Designing a small binder for a Fluviicola glyoxalase

The target is a protein from Fluviicola annotated as a glyoxalase, and the sequence here may be just one domain of it.

Target sequence: MMRSSLLPEIFFDESVDSSGLELFQNQHLRAILKYQNDYLNLLVLDCCKQMNPNLSNLPQKERNRFIRQTIQNNQALRNQCVGLIVSFLELDQFTWYLNHKTDCNKRILQMVEKRVLKD

The starting design is a 94-residue minibinder: NDDDDEENELEDKQLYKMLKLMAYLSIKLAIEQNGVTGVPEARIEALAERLGSEQLEVAKARRKRGEPVDYKAVHAQLDIELRKFLAEWRAQHQ

Modelled complex:
Amino acid sequence: MMRSSLLPEIFFDESVDSSGLELFQNQHLRAILKYQNDYLNLLVLDCCKQMNPNLSNLPQKERNRFIRQTIQNNQALRNQCVGLIVSFLELDQFTWYLNHKTDCNKRILQMVEKRVLKD
Amino acid sequence: NDDDDEENELEDKQLYKMLKLMAYLSIKLAIEQNGVTGVPEARIEALAERLGSEQLEVAKARRKRGEPVDYKAVHAQLDIELRKFLAEWRAQHQ
């Protein structure tokens, strides 16, 4: 099912304050991140293993620190993760995303980080 | 030109953070795997800073040639440096 059914609930740009990103996150991004969970984990883990062949030998705390720092500092991985998520937005949602790209990308990557480090 | 320099500076900061972290974690792992004790955290941090800086310069030279970071080569060099460090530490603390 397309997510177009959520658009008729009428989100006006003029009604959006500091909470507009939070609403977009809760209505659209969370479901997409859940759907993409396995691909996100594989993508992040593959990138981390290529950068650090010793990753699997690290204690969990240090492994998580490396994964977190990789998501924060590896621009190619960041672009790939954002792409995996935003490609699932309906066209109207994607238009909203393009108008809020910088803040939305930051939020997406924060959500990716939290999701990957839980697994 | 100025935009390229600013972008390279940010890229270098991000890359240094990762190279230093790789070195730091590799030092900790090598110490643990070799049963070494008593290495002060400040000594580990200083070694990680030096190795990270050295590998950043290698990566910057590769970037000038249009080459990506070679993480296998980074870790090969870290292994060499860590073997030297462990040998020196054991010689000083026998």

The site on the target is mostly helical, with a loop at N52, P53 and N54. It offers hydrophobic side chains at M51, L58 and F66, among polar ones such as E62, R65, Q69 and N73. The binder meets it with its first helix and with Y71 and H75 of its third.

Every structure and outcome below comes from computation, and none has been confirmed by experiment. All replacements are in the binder, and each design is built on, and compared with, the best design so far.

Design 1. Does the binder attach to the target better after Q14R and L21Y? Prediction: no, it attaches far less well. R14 still touches the target's N73, and Y21 lies against R65, F66 and Q69, as leucine did. However, the binder's L25 loses the target's L58 and E62, and its H75 loses N52. The larger side chains may shift the binder out of place, though neither can be singled out.

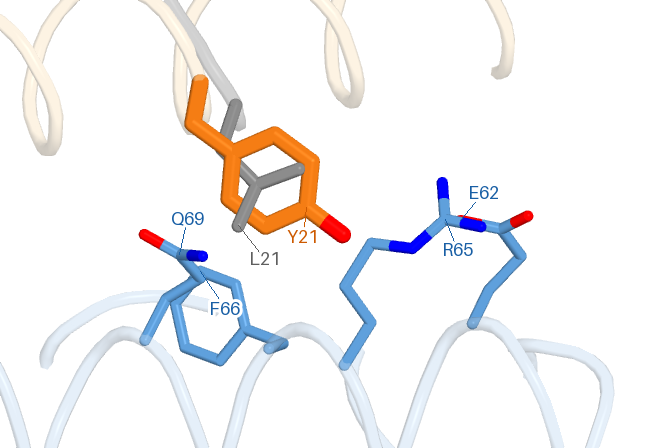
L21Y beside the target's E62, R65, F66 and Q69, with the old side chain in gray, the new one in orange and target residues in blue. Here and below, any dashes link polar atoms that lie close in one sampled model; the text counts only contacts that most of the models share.

Design 2. Are M18A and M22Q likely to strengthen binding? Prediction: no, they probably weaken it greatly. M18 spans the target's M51, F66, Q69, T70 and N73, while M22 rests on M51 and F66. With one cut back to alanine and the other made polar, the binder has no reliable modelled position. Together, the changes probably strip away the hydrophobic center of the interface.

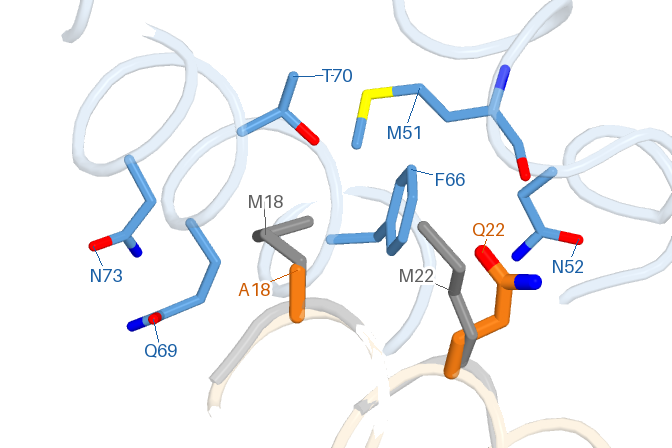
M18A and M22Q laid onto the earlier pose, near the target's M51, F66, Q69 and N73.

Design 3. Would you expect L21I and Q33K to loosen the binder's hold? Prediction: yes, it loosens. I21 keeps leucine's contacts with the target's R65, F66 and Q69, and position 33 makes no lasting contact before or after. Isoleucine branches closer to the backbone and may fit less comfortably, but the contacts themselves do not explain the loss.

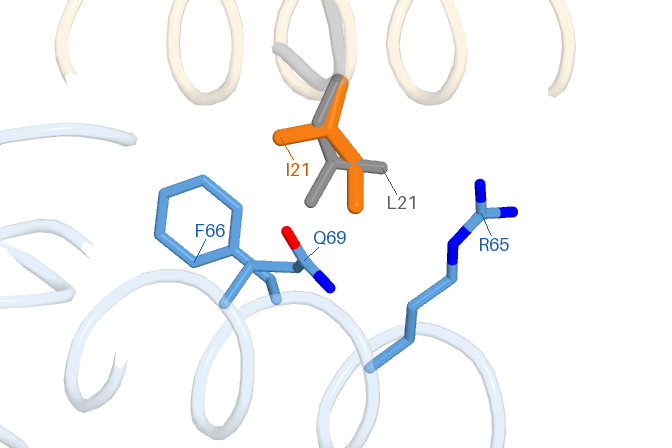
L21I against the target's R65, F66 and Q69.

Design 4. Suppose K17I and L21F are introduced: what happens to binding? Prediction: it probably weakens. I17 settles against the target's N73, which lysine only grazed, and F21 keeps R65, F66 and Q69 as neighbors. The added contact does not bring a better result. A rigid ring may suit position 21 poorly, although the replacement at 17 could also be responsible.

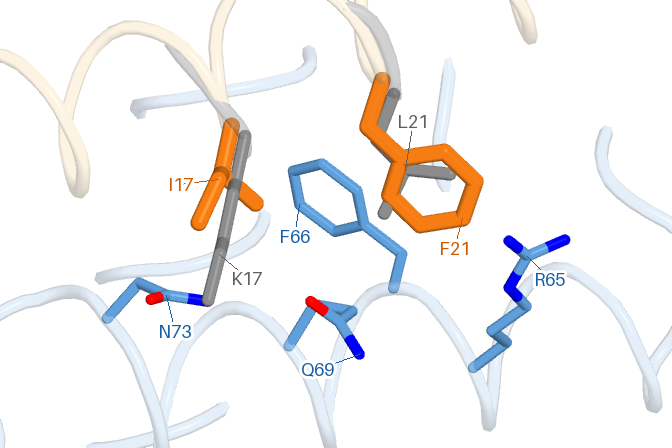
L21F and K17I with the target's R65, F66, Q69 and N73.

Design 5. With R63K and Y71W, does the binder attach better than before? Prediction: no, it attaches much less well. The binder's R63, in the second helix, has no stable contact with the target, whereas its Y71 leans on the target's M51. After both replacements, the binder cannot be placed with confidence. Tryptophan may be too bulky beside M51, but an effect of R63K on the binder's own fold cannot be excluded.

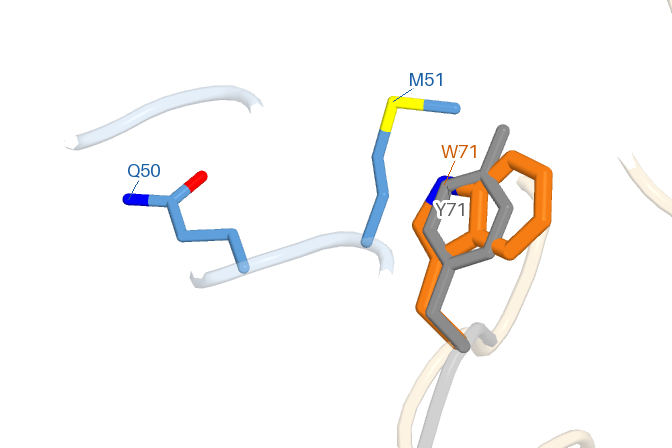
Y71W laid onto the earlier pose, next to the target's Q50 and M51.

Design 6. Are S26N and H75N likely to strengthen binding? Prediction: yes, likely. Serine only brushed the target's N54, while N26 hydrogen-bonds to both N52 and N54. N75 keeps histidine's hydrogen bond to the target's M51 backbone and its contact with P53, but leaves N52. Elsewhere, the binder's K28 gains a salt bridge to E62 and its L29 reaches L58. Asparagine's amide can both donate and accept hydrogen bonds, which plausibly suits this polar loop. Both replacements carry forward in the best design so far.

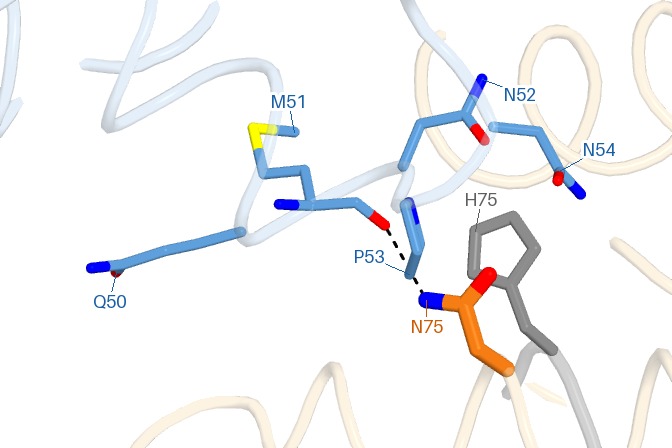
H75N beside the target's stretch from Q50 to N54.

Design 7. Would you expect Q14Y and K28Y to loosen the hold on the target? Prediction: yes, it loosens a great deal. Y14 touches the target's N73, as glutamine did. Y28 gives up the salt bridge to E62 and finds no lasting partner, and the binder's L29 slips off L58. The lost bridge is a tempting explanation, but this pair cannot separate it from the effect of a large ring at 14.

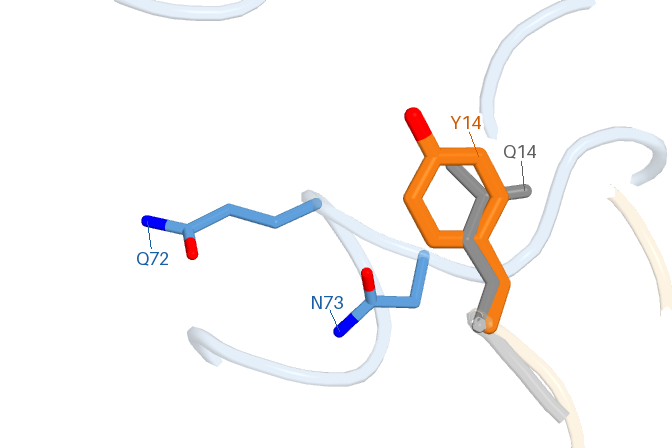
Q14Y near the target's Q72 and N73.

Design 8. What happens to binding if N75M is introduced? Prediction: it probably weakens. Methionine still rests on the target's P53, but the hydrogen bond to the backbone of M51 disappears. Histidine and asparagine both make that bond, so position 75 seems to need a side chain that can donate one.

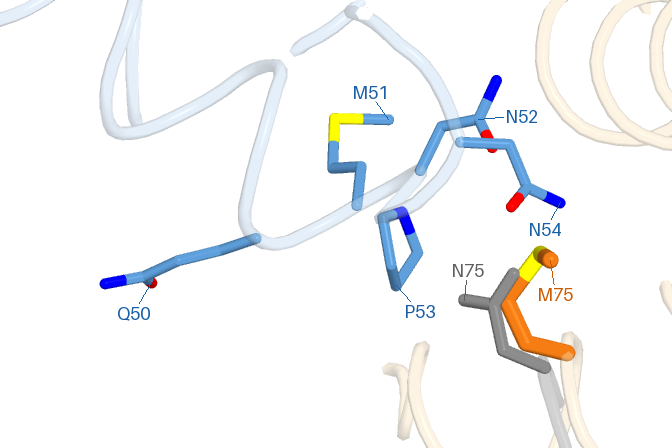
N75M alongside the target's M51, N52 and P53.

Design 9. Does the binder attach better after Q14K and E32K? Prediction: no, about as before. K14 takes over glutamine's contact with the target's N73, and position 32 has no steady partner with either charge. A flexible side chain with a polar tip appears acceptable at 14. With no gain, neither replacement is kept.

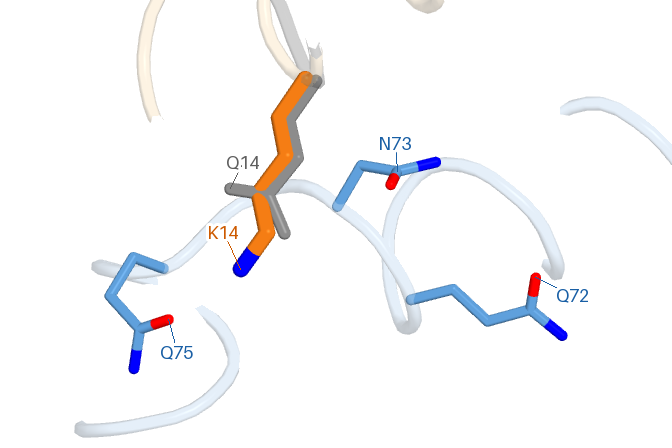
Q14K near the target's Q72, N73 and Q75.

Design 10. Is N26G likely to strengthen binding? Prediction: no, it probably weakens it. Glycine has no side chain, so the hydrogen bonds to the target's N52 and N54 vanish, and the binder's L29 loses L58 too. This supports a role for N26 in its own right, though glycine may also make the helix less stable.

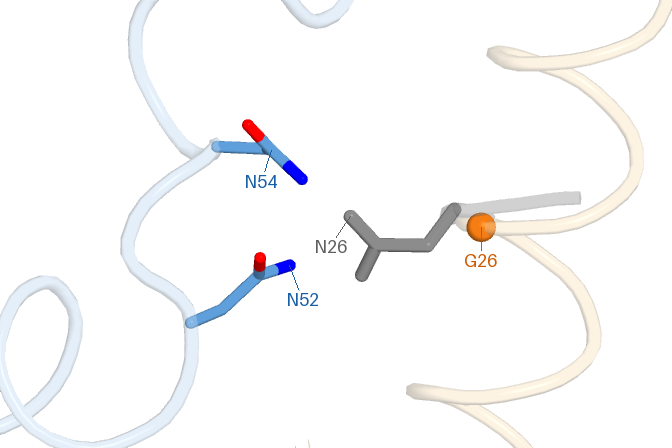
N26G opposite the target's N52 and N54.

Design 11. Would you expect K28E to loosen the binder's hold? Prediction: no, the hold is essentially unchanged. The salt bridge with the target's E62 gives way to two negative charges close together, yet no clear cost appears. Perhaps water screens these side chains, or they can turn apart. K28 stays, but its bridge seems to contribute little, which makes it a poor explanation for design 7.

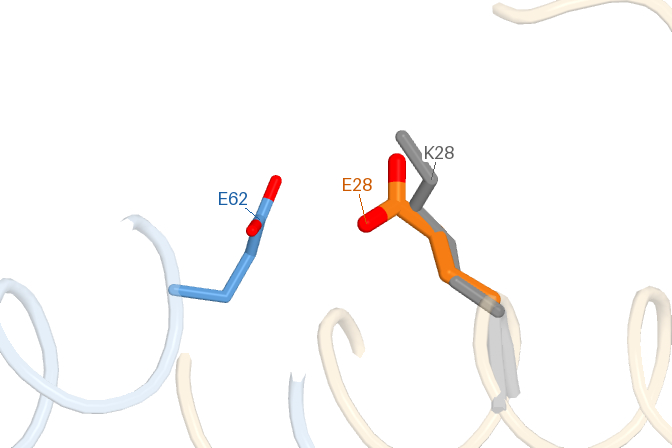
K28E next to the target's E62.

Design 12. Suppose M22F is introduced: what happens to binding? Prediction: it probably weakens sharply. In the best design so far, M22 rests on the target's F66. With phenylalanine in its place, no dependable bound arrangement emerges. Both residues are hydrophobic, so shape is the likely problem: the space may be too tight for a broad, rigid ring.

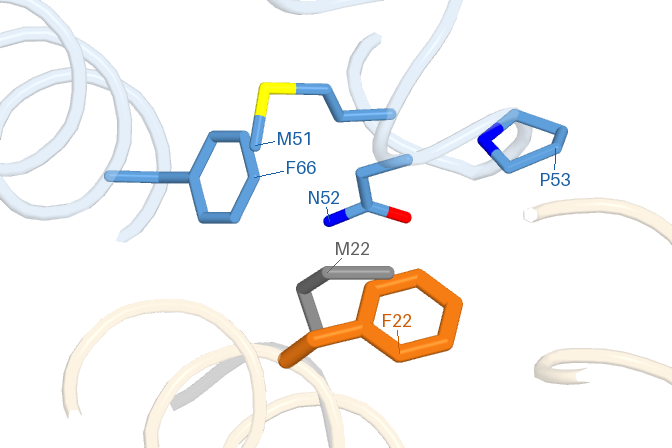
M22F among the target's M51, N52, P53 and F66.

Design 13. Does the binder attach better after M22I? Prediction: yes, it attaches better. I22 touches both M51 and F66 of the target, whereas methionine in the best design so far reaches only F66. The gain comes even though the binder's L29 loses L58. A compact, branched side chain seems to fill this space better than a flexible chain or a ring. I22 joins N26 and N75 in the best design so far.

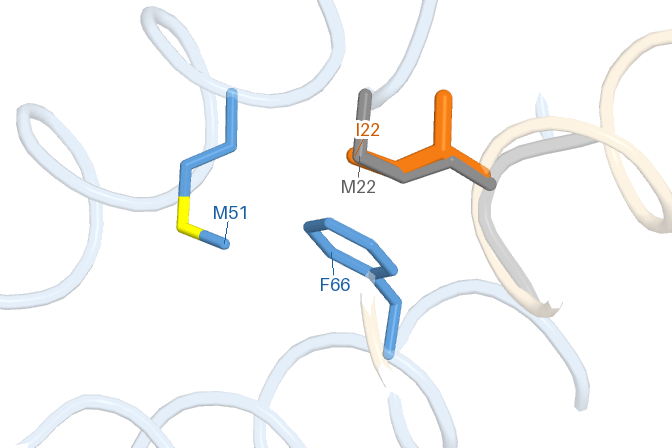
M22I with the target's M51 and F66.

Design 14. Is Q14N likely to strengthen binding? Prediction: no, it is probably neutral. Asparagine is one carbon shorter than glutamine but has the same amide, and it still touches the target's N73. Exact length seems to matter little here, and Q14 is retained.

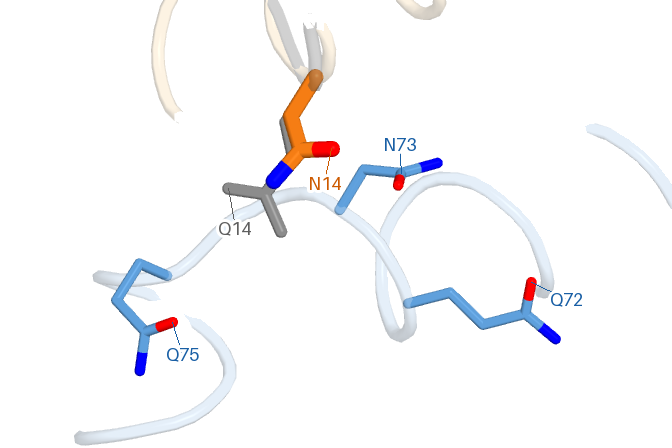
Q14N beside the target's Q72, N73 and Q75.

Design 15. Would you expect L21Q to loosen the hold? Prediction: yes, it loosens. Q21 stays against the target's F66 and Q69 and adds a hydrogen bond to Q69, but loses R65. That bond apparently cannot make up for leucine's nonpolar fit against F66 and the carbon stems of its neighbors.

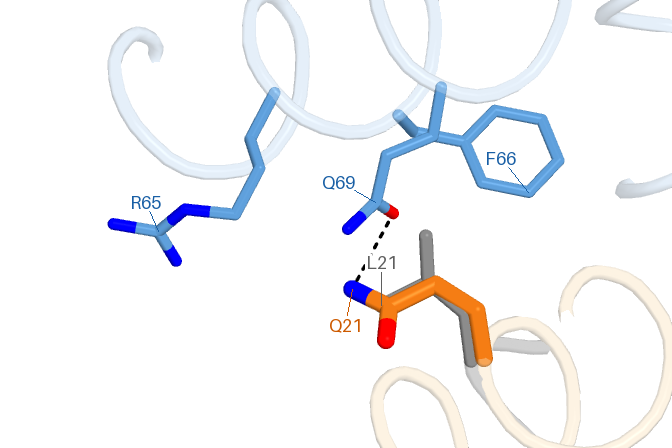
L21Q facing the target's R65, F66 and Q69.

Design 16. What happens to binding if Q14L is introduced? Prediction: it probably weakens a great deal. Glutamine sits against the target's N73, while leucine hardly reaches it. A purely hydrophobic side chain may be a poor match for this polar spot, though so small a change in contact does not account for the size of the loss.

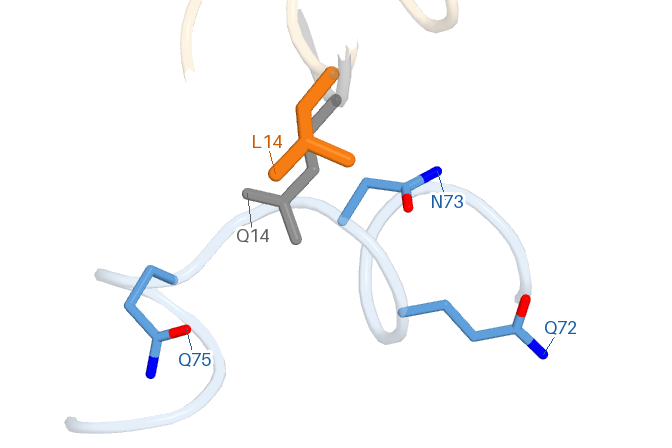
Q14L close to the target's Q72, N73 and Q75.

The best design overall is design 13, which carries M22I, S26N and H75N. It is predicted to bind far better than the starting design, and its interface is modelled with confidence.

Final sequence: NDDDDEENELEDKQLYKMLKLIAYLNIKLAIEQNGVTGVPEARIEALAERLGSEQLEVAKARRKRGEPVDYKAVNAQLDIELRKFLAEWRAQHQ

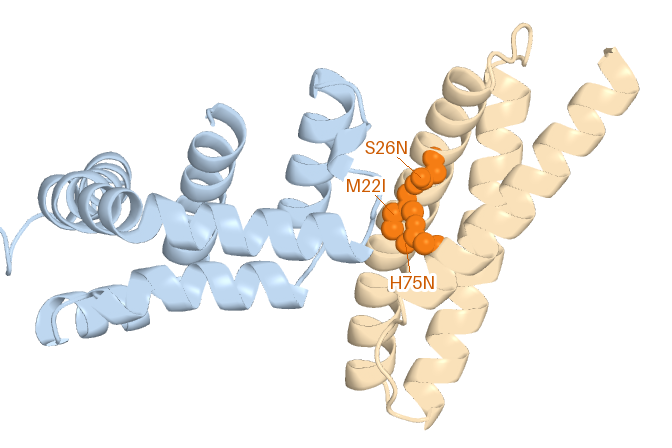
The final complex, with the target in pale blue, the binder in pale orange and the side chains that differ from the start as orange spheres.

So what does this target want from a binder? The predictions favor a hydrophobic center without added bulk, built around the target's M51 and F66. The binder supplies it with M18, L21, I22 and L25, flanked by Y71. Isoleucine does best of the residues tried at 22, and every design that replaces L21 does worse, although only L21Q tests that position alone.

At the target's loop, the predictions favor hydrogen-bonding side chains: the binder's N26 for N52 and N54, and its N75 for the backbone of M51. Binder position 14 does well with glutamine or asparagine and appears to tolerate lysine, while the sign of the charge at 28 makes little difference.

The clearest things to avoid are phenylalanine at 22, leucine at 14, glutamine at 21 and the loss of hydrogen bonding at 26 or 75. Rings at 14, 21 and 28, tryptophan at 71 and a trimmed M18 also call for caution, though each appears only alongside another replacement. Overall, the predictions favor compact hydrophobic side chains at the center and polar partners along the loop.